The starting design is a nanobody that sits side-on against its target, an RsiV family protein from Eubacteriales, using framework residues as well as its CDR loops.

The target sequence, possibly a single domain of that protein, is: QLNLPIFFKDSRYIRAISDNIKEQMRNQIKKDDTKSYFIDQDKDSPVKDFESINKYQDFYFNKNGNLVISFDEYEVAPGYMGAVEFVIPNKVIKRLR

The starting nanobody is: QVQLQESGGGLVQAGGSLRLSCAASGNTSSLRIFGWYRQAPGKEREFVAGIVEDGTIYADSVKGRFTISRDNAKNTVYLQMNSLKPEDTAVYYCAAGEVLFTFDYWGQGTQVTVSS

Predicted structure:
Amino acid sequence: QLNLPIFFKDSRYIRAISDNIKEQMRNQIKKDDTKSYFIDQDKDSPVKDFESINKYQDFYFNKNGNLVISFDEYEVAPGYMGAVEFVIPNKVIKRLR
Amino acid sequence: QVQLQESGGGLVQAGGSLRLSCAASGNTSSLRIFGWYRQAPGKEREFVAGIVEDGTIYADSVKGRFTISRDNAKNTVYLQMNSLKPEDTAVYYCAAGEVLFTFDYWGQGTQVTVSS
């Protein structure tokens, strides 16, 4: 049972984490053009771009103590991508002190 | 700098309870999150529970059985472990961080062994 609102009430964390996730998505696409995320889409796209995590976002802490943000299938990418996860670098979080 | 020292580990029969303590010393006023991890032989270290000023987080495998709590006056964090199972056998590590969502400081660990 997660008490998520405490972790994601601060808009600075939401914005910083969301921006980092989008940068990771763009980098993945650059390295592997078979990958697709709902970012930077044409205006005609029937699916809205991923813009931001929310206060109820699924997450966990990995073995190294880093925040990992997880998304269900279809949430931020087409179905063939499945469920996806993004490890958030500590520097992204530590800048917000 | 921050030092973390775990205590309270030991041998306990399945179904039993055990309470771990983690005493923090040093520049503890900067700490924003505490947590517990565990590592069973041959497995990767995994998150167990975390506590911040306004809430707690638990791994699914321990929800309803383990409770994390904090005594700010003593700079001590506790892990109450109830209904213990053999699969809870592991070295338990206390962890802490100066910002939310990260753990930078780690204790040396305390062994918990749950016999069947």

Residues are numbered sequentially along each chain, not by an antibody scheme. Every structure and outcome here is computed, and nothing has been measured.

In CDR3, Phe101 lies against the target's Phe7, Phe8, Tyr13, Leu67 and Ile93. The nanobody's Phe103 rests on the target's Phe61 and Gly65, and Asp104 forms a salt bridge with the target's Lys94. CDR1 and CDR2 touch the target around Phe7, while the framework meets its Phe61 to Gly65 stretch. Each mutant changes the nanobody and is compared with the working design, the best so far.

The first mutant has threonine in place of Val99, proline in place of Leu100 and glutamine in place of Asp104, and it comes out ahead in the prediction. Pro100 touches the target's Phe7 as well as Tyr13, and Phe101 gains a backbone hydrogen bond to the target's Leu67. Proline may stiffen the loop usefully, though its effect is not isolated. The salt bridge to the target's Lys94 is lost, yet this becomes the working design.

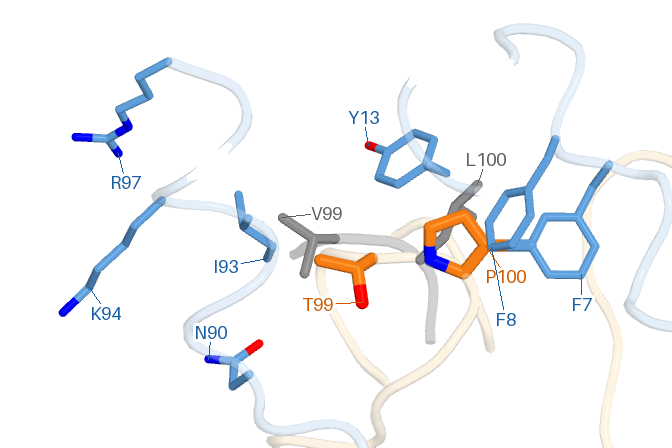
Thr99 and Pro100 near the target's Phe7, Tyr13 and Ile93, with old side chains gray, new ones orange and target residues blue. Here and below, any dashes link polar atoms that lie close in one sampled model; a bond that most other predictions lack is treated as absent in the text.

With valine in place of Asp54, tyrosine in place of Pro100 and leucine in place of Thr102, the mutant comes out behind. Leu102 reaches more of the target, but Tyr100 only grazes it and the backbone bond to the target's Leu67 disappears, suggesting a less well seated loop.

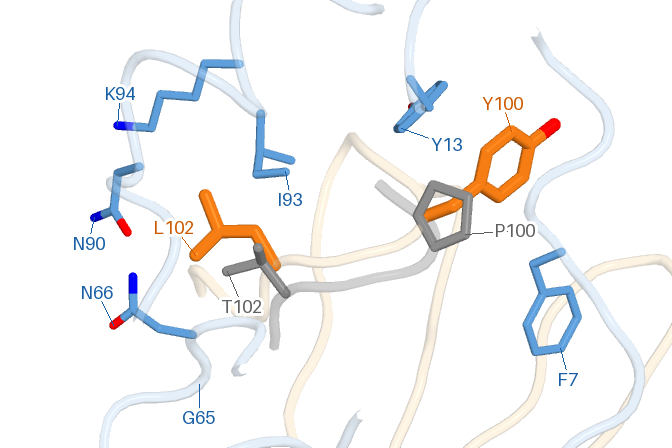
Leu102 and Tyr100 with the target's Tyr13, Asn66 and Asn90.

Isoleucine in place of Val52, valine in place of Thr99 and tyrosine in place of Gln104 leave the prediction about level, so the working design stays. Val99 regains contact with the target's Lys94, while Ile52 and Tyr104 find no steady partner.

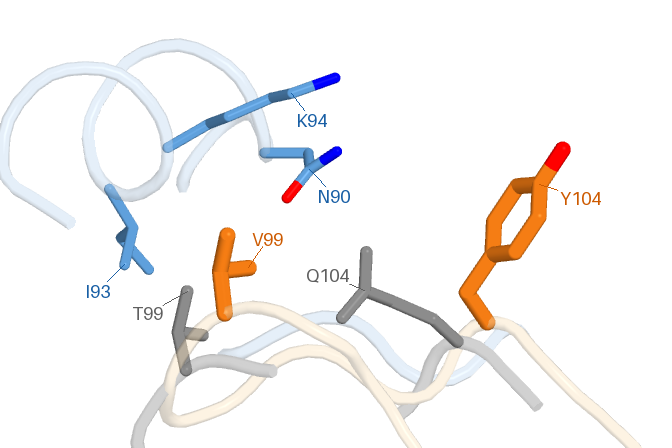
Val99 and Tyr104 with the target's Asn90, Ile93 and Lys94.

Histidine in place of Asp54, isoleucine in place of Pro100 and tryptophan in place of Phe103 put the mutant far behind. The model cannot place it reliably. Tryptophan may be too large for the spot between the target's Phe61 and Gly65.

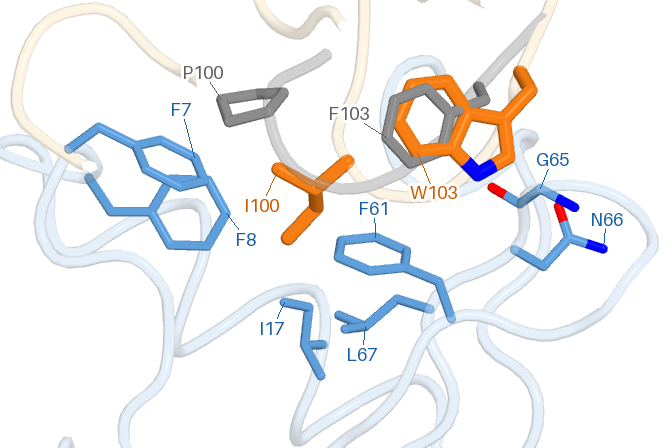
Trp103 and Ile100, laid onto the working design's pose, with the target's Phe7, Phe61 and Gly65.

A mutant with tyrosine in place of Ile57, aspartate in place of Glu98 and valine in place of Phe101 comes out ahead in the prediction. Asp98 forms a salt bridge with the target's Lys94, which the longer glutamate did not. Val101 gives up the backbone bond but fits against the target's Phe7, Leu67 and Ile93, and Tyr57 keeps to its Pro5 and Phe59. Thr102 and Gln104 now hydrogen-bond to the target's Asn90, perhaps because the loop settles around the smaller valine. All three substitutions are carried forward.

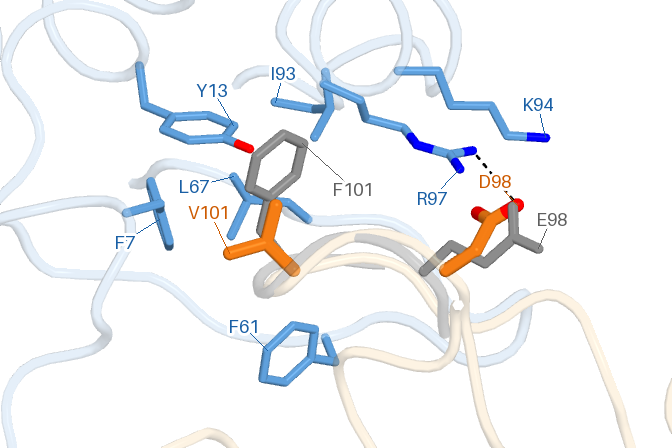
Val101 and Asp98 with the target's Leu67, Ile93, Lys94 and Arg97.

Serine in place of Gly55, isoleucine in place of Val101 and leucine in place of Phe103 come out far behind. With no trustworthy pose, the cause is uncertain, though leucine lacks the flat ring that lay on the target's Phe61 and Gly65.

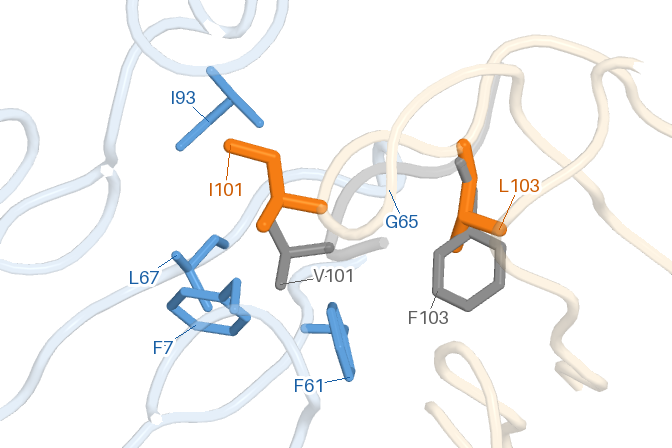
Ile101 and Leu103, laid onto the working design's pose, with the target's Phe61, Gly65 and Leu67.

The prediction puts glutamate in place of Asp98, tyrosine in place of Val101 and asparagine in place of Thr102 behind the working design. The salt bridge moves from the target's Lys94 to Arg97. Asn102 keeps its hydrogen bond, but Tyr101 bonds to the backbone of the target's Phe7 and leaves Leu67, possibly pulling the loop out of its hydrophobic seat.

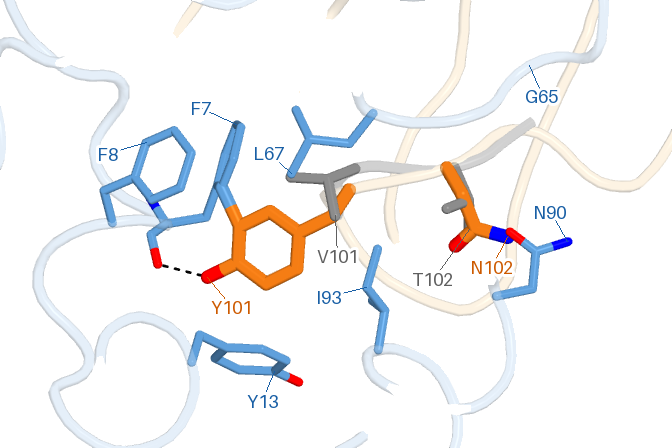
Tyr101 and Asn102 with the target's Phe7, Tyr13 and Asn90.

Glutamate in place of Asp98 and tyrosine in place of Val101, now joined by tyrosine in place of Phe103, come out far behind. The previous mutant shared the first two and still had a pose, whereas this one has no dependable placement. Suspicion falls on the added hydroxyl at 103.

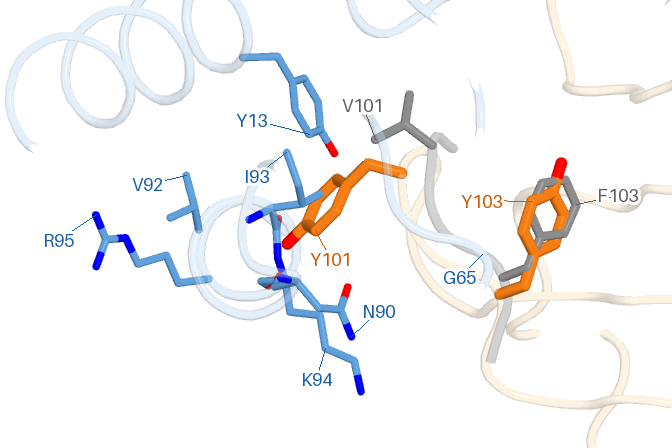
Tyr101 and Tyr103, laid onto the working design's pose, with the target's Tyr13, Gly65 and Ile93.

Next come glycine in place of Glu53 and leucine in place of both Pro100 and Val101, and the mutant falls behind in the prediction. The leucines touch more of the target's aromatic residues, but Asp98 loses its salt bridge. Extra hydrophobic contact apparently does not compensate.

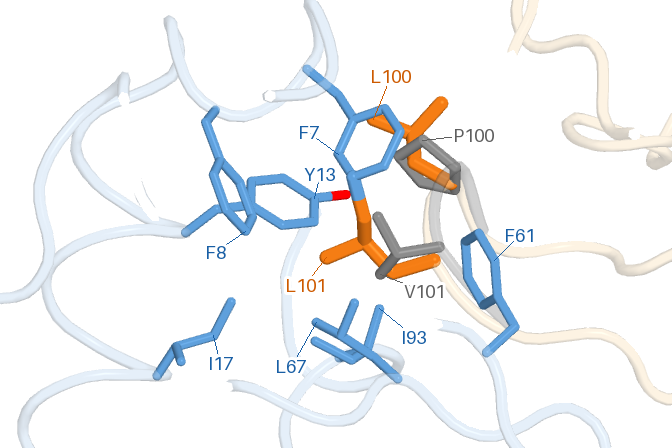
Leu101 and Leu100 with the target's Phe7, Phe8 and Tyr13.

With asparagine in place of Asp98, isoleucine in place of Thr102 and leucine in place of Phe103, the design comes out far behind. Its position is unresolved, plausibly because a charge, a hydrogen-bonding hydroxyl and an aromatic ring all go at once.

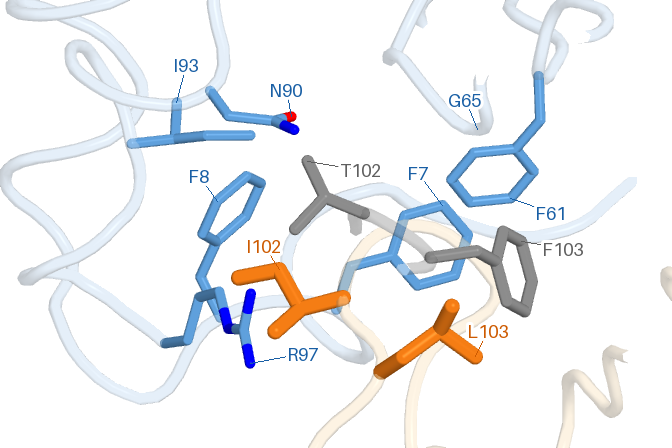
Ile102 and Leu103 with the target's Phe61, Gly65 and Asn90.

Threonine in place of Ile33, serine in place of Glu53 and asparagine in place of Gly55 also land far behind. These positions touch the target faintly at most, before or after, so the contacts do not explain the drop.

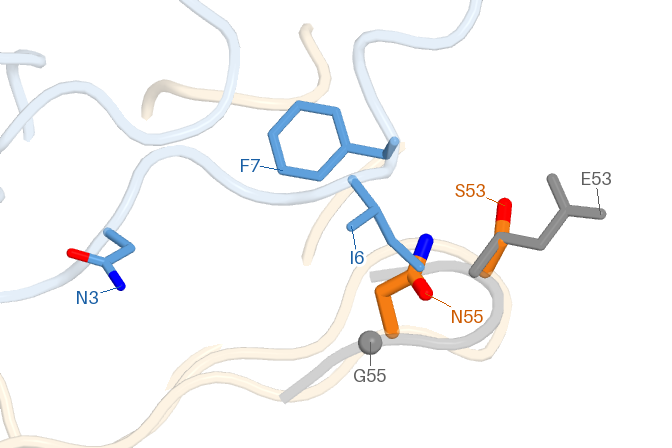
Asn55 and Ser53 with the target's Asn3, Ile6 and Phe7.

A mutant carrying threonine in place of Gly55, valine in place of Pro100 and glutamine in place of Phe103 comes out far behind. No clear binding position emerges, and polar glutamine is probably a poor partner for the target's Phe61.

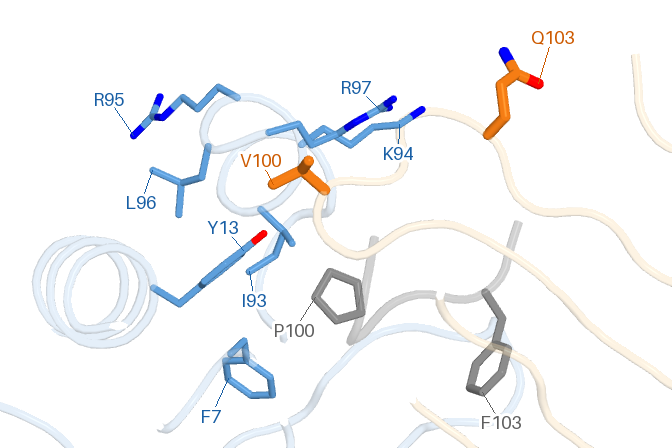
Gln103 and Val100, laid onto the working design's pose, with the target's Phe7, Tyr13 and Ile93.

Arginine in place of Val52, aspartate in place of Pro100 and isoleucine in place of Val101 come out far behind in the prediction. Asp100 hydrogen-bonds to the target's Tyr13, but Ile101 shifts from the target's Leu67 and Ile93 toward Phe61, and contacts with its Asn90 weaken. The loop seems displaced, while Arg52 finds nothing to hold.

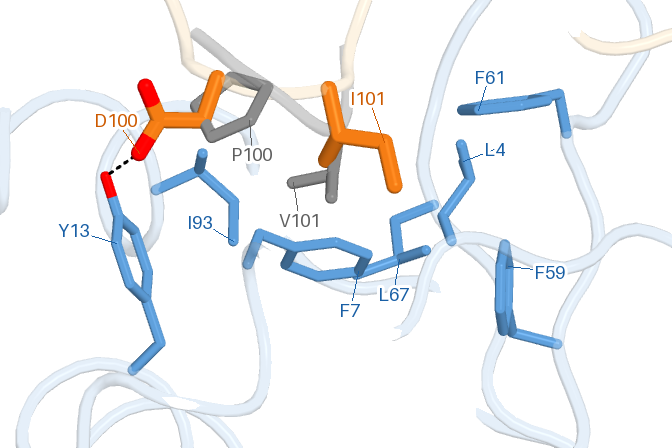
Ile101 and Asp100 with the target's Phe7, Tyr13 and Phe61.

With isoleucine in place of Thr56, methionine in place of Tyr57 and isoleucine in place of Val101, the mutant comes out ahead. Ile56 makes a backbone hydrogen bond to the target's Asn3, and flexible Met57 covers its Pro5, Phe59 and Phe61. Ile101 keeps valine's partners, adds the target's Ile88 and restores the backbone bond to Leu67. Thr99 takes over from Gln104 in bonding to the target's Asn90. Isoleucine at 101 appeared in two poor mutants, so its fit probably depends on its companions, here including an intact Pro100 and Phe103. This is the new working design.

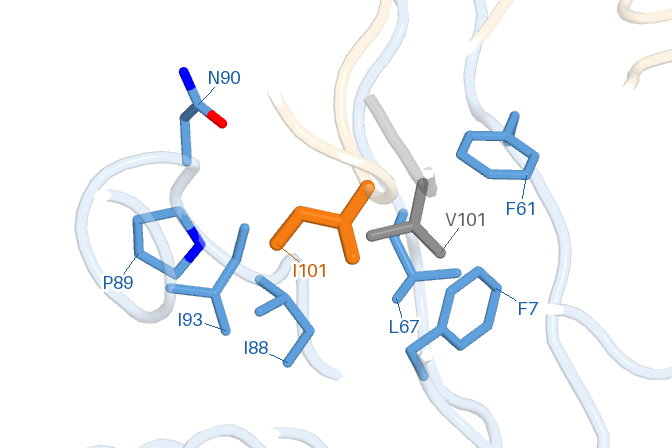
Ile101 with the target's Phe7, Leu67, Ile88 and Ile93.

Serine in place of Arg32, valine in place of Thr102 and leucine in place of Phe103 leave the mutant far behind, without a reliable pose. Valine has threonine's shape but no hydroxyl for the target's Asn90, and the ring at 103 is again missing.

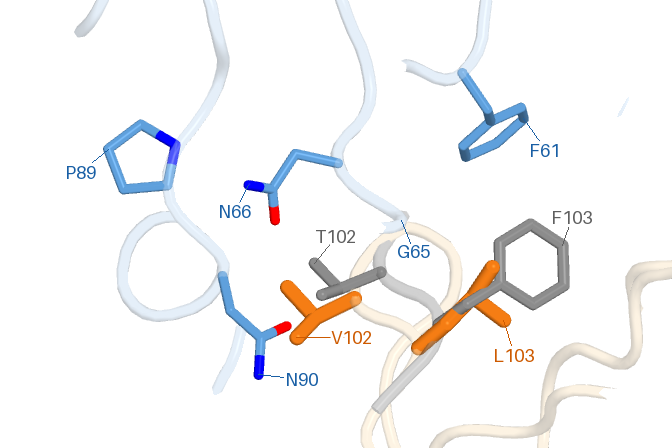
Val102 and Leu103, laid onto the working design's pose, with the target's Phe61, Gly65 and Asn90.

Aspartate in place of Arg32, tyrosine in place of Pro100 and tryptophan in place of Phe103 likewise come out far behind. The model settles on no placement, and two bulkier residues may crowd CDR3.

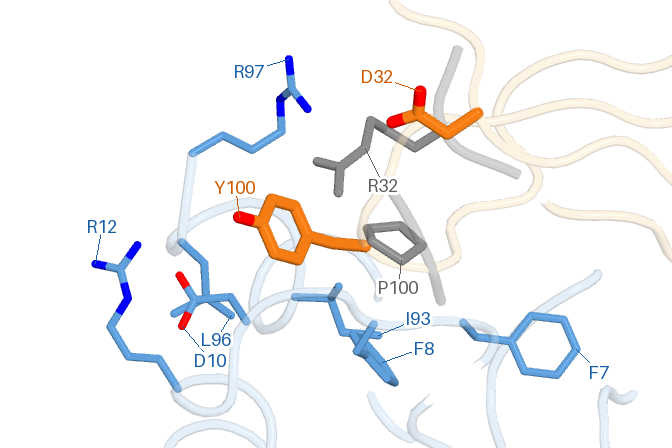
Tyr100 and Asp32 with the target's Phe7, Arg12 and Arg97.

Phenylalanine in place of both Glu53 and Ile101, with glutamine in place of Thr102, comes out behind in the prediction. Phe53 meets the target's Phe7, Phe101 reaches its Ile17, Val92 and Leu96, and Gln102 bonds to its Asn66 and Asn90. Thr99 and Pro100 each lose a contact, but the contacts alone do not account for the result.

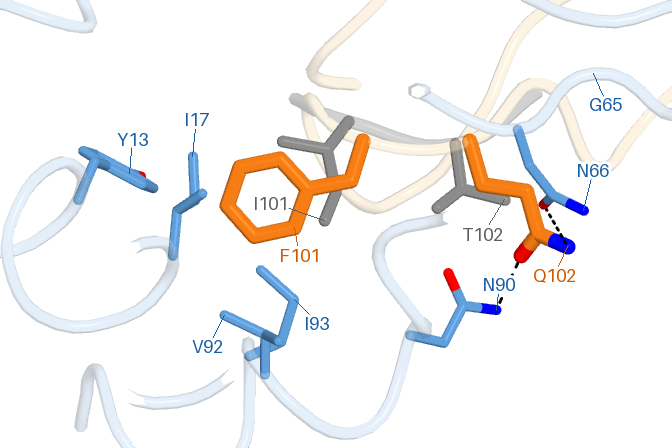
Phe101 and Gln102 with the target's Tyr13, Ile17, Asn66 and Asn90.

With lysine in place of Arg32, methionine in place of Pro100 and isoleucine in place of Thr102, the design drops far behind. Ile102 cannot hydrogen-bond to the target's Asn90 through its side chain, and Met100 trades the target's Ile6 and Tyr13 for Phe7. CDR2 also lets go of the target's Asn3, Pro5 and Lys9, suggesting a wider shift.

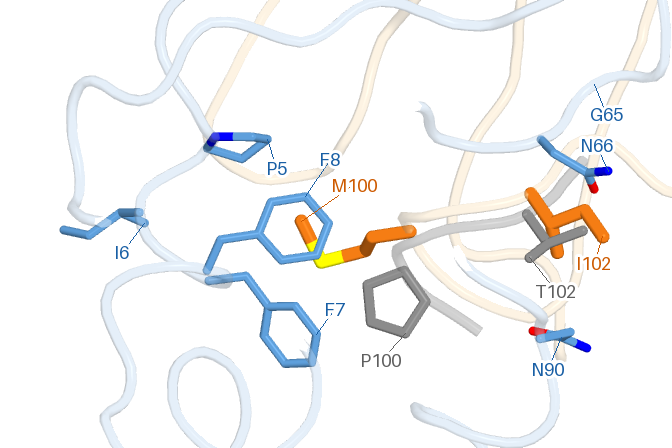
Ile102 and Met100 with the target's Phe7, Asn66 and Asn90.

Threonine in place of Ile56 and leucine in place of both Pro100 and Ile101 come out far behind. The backbone bonds to the target's Asn3 and Leu67 both vanish. Leu101 still finds hydrophobic partners, so the loss may lie more in backbone positioning.

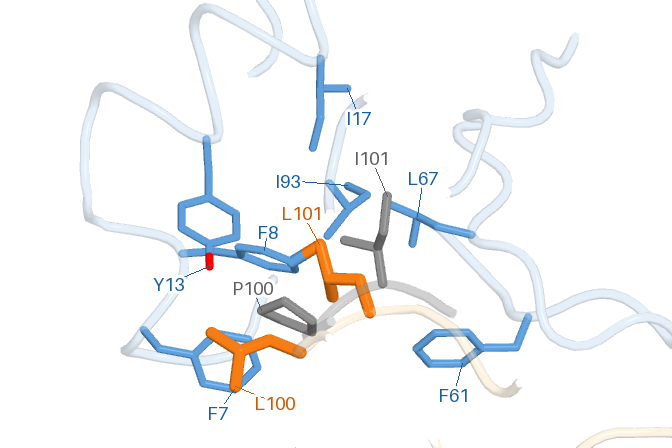
Leu101 and Leu100 with the target's Phe7, Tyr13 and Leu67.

The best design overall carries Ile56, Met57, Asp98, Thr99, Pro100, Ile101 and Gln104. It comes out far ahead of the start in the prediction, with a confidently modelled interface.

Its sequence is: QVQLQESGGGLVQAGGSLRLSCAASGNTSSLRIFGWYRQAPGKEREFVAGIVEDGIMYADSVKGRFTISRDNAKNTVYLQMNSLKPEDTAVYYCAAGDTPITFQYWGQGTQVTVSS

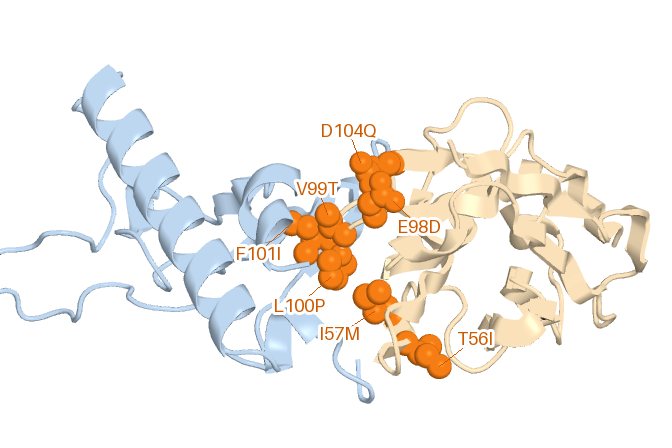
The final complex, with the target pale blue, the nanobody pale orange and side chains that differ from the start as orange spheres.

For this target, the predictions favor a CDR3 whose backbone bonds to the target's Gly65 and Leu67. The clearest preference is phenylalanine at 103, against the target's Phe61, since every mutant replacing it lost a reliable pose. They also favor proline at 100, a compact branched hydrophobe such as isoleucine at 101, and threonines at 99 and 102 for the target's Asn90. Aspartate at 98 arrived with a gain, though its salt bridge is not among the final contacts.

In CDR2, the favored design has hydrophobic Ile56 and Met57 along the target's N-terminal segment, and Asp54 paired with its Lys9. The unchanged framework holds the target's Phe61 to Gly65 stretch through Tyr37, Glu44, Arg45, Phe47 and Trp106, with Glu44 supplying a negative charge for the target's Lys63.

Substitutions always came in groups, so these preferences are inferences. The predictions argue against replacing Pro100, Thr102 or Phe103, and against adding bulk at 101 merely to touch more of the target.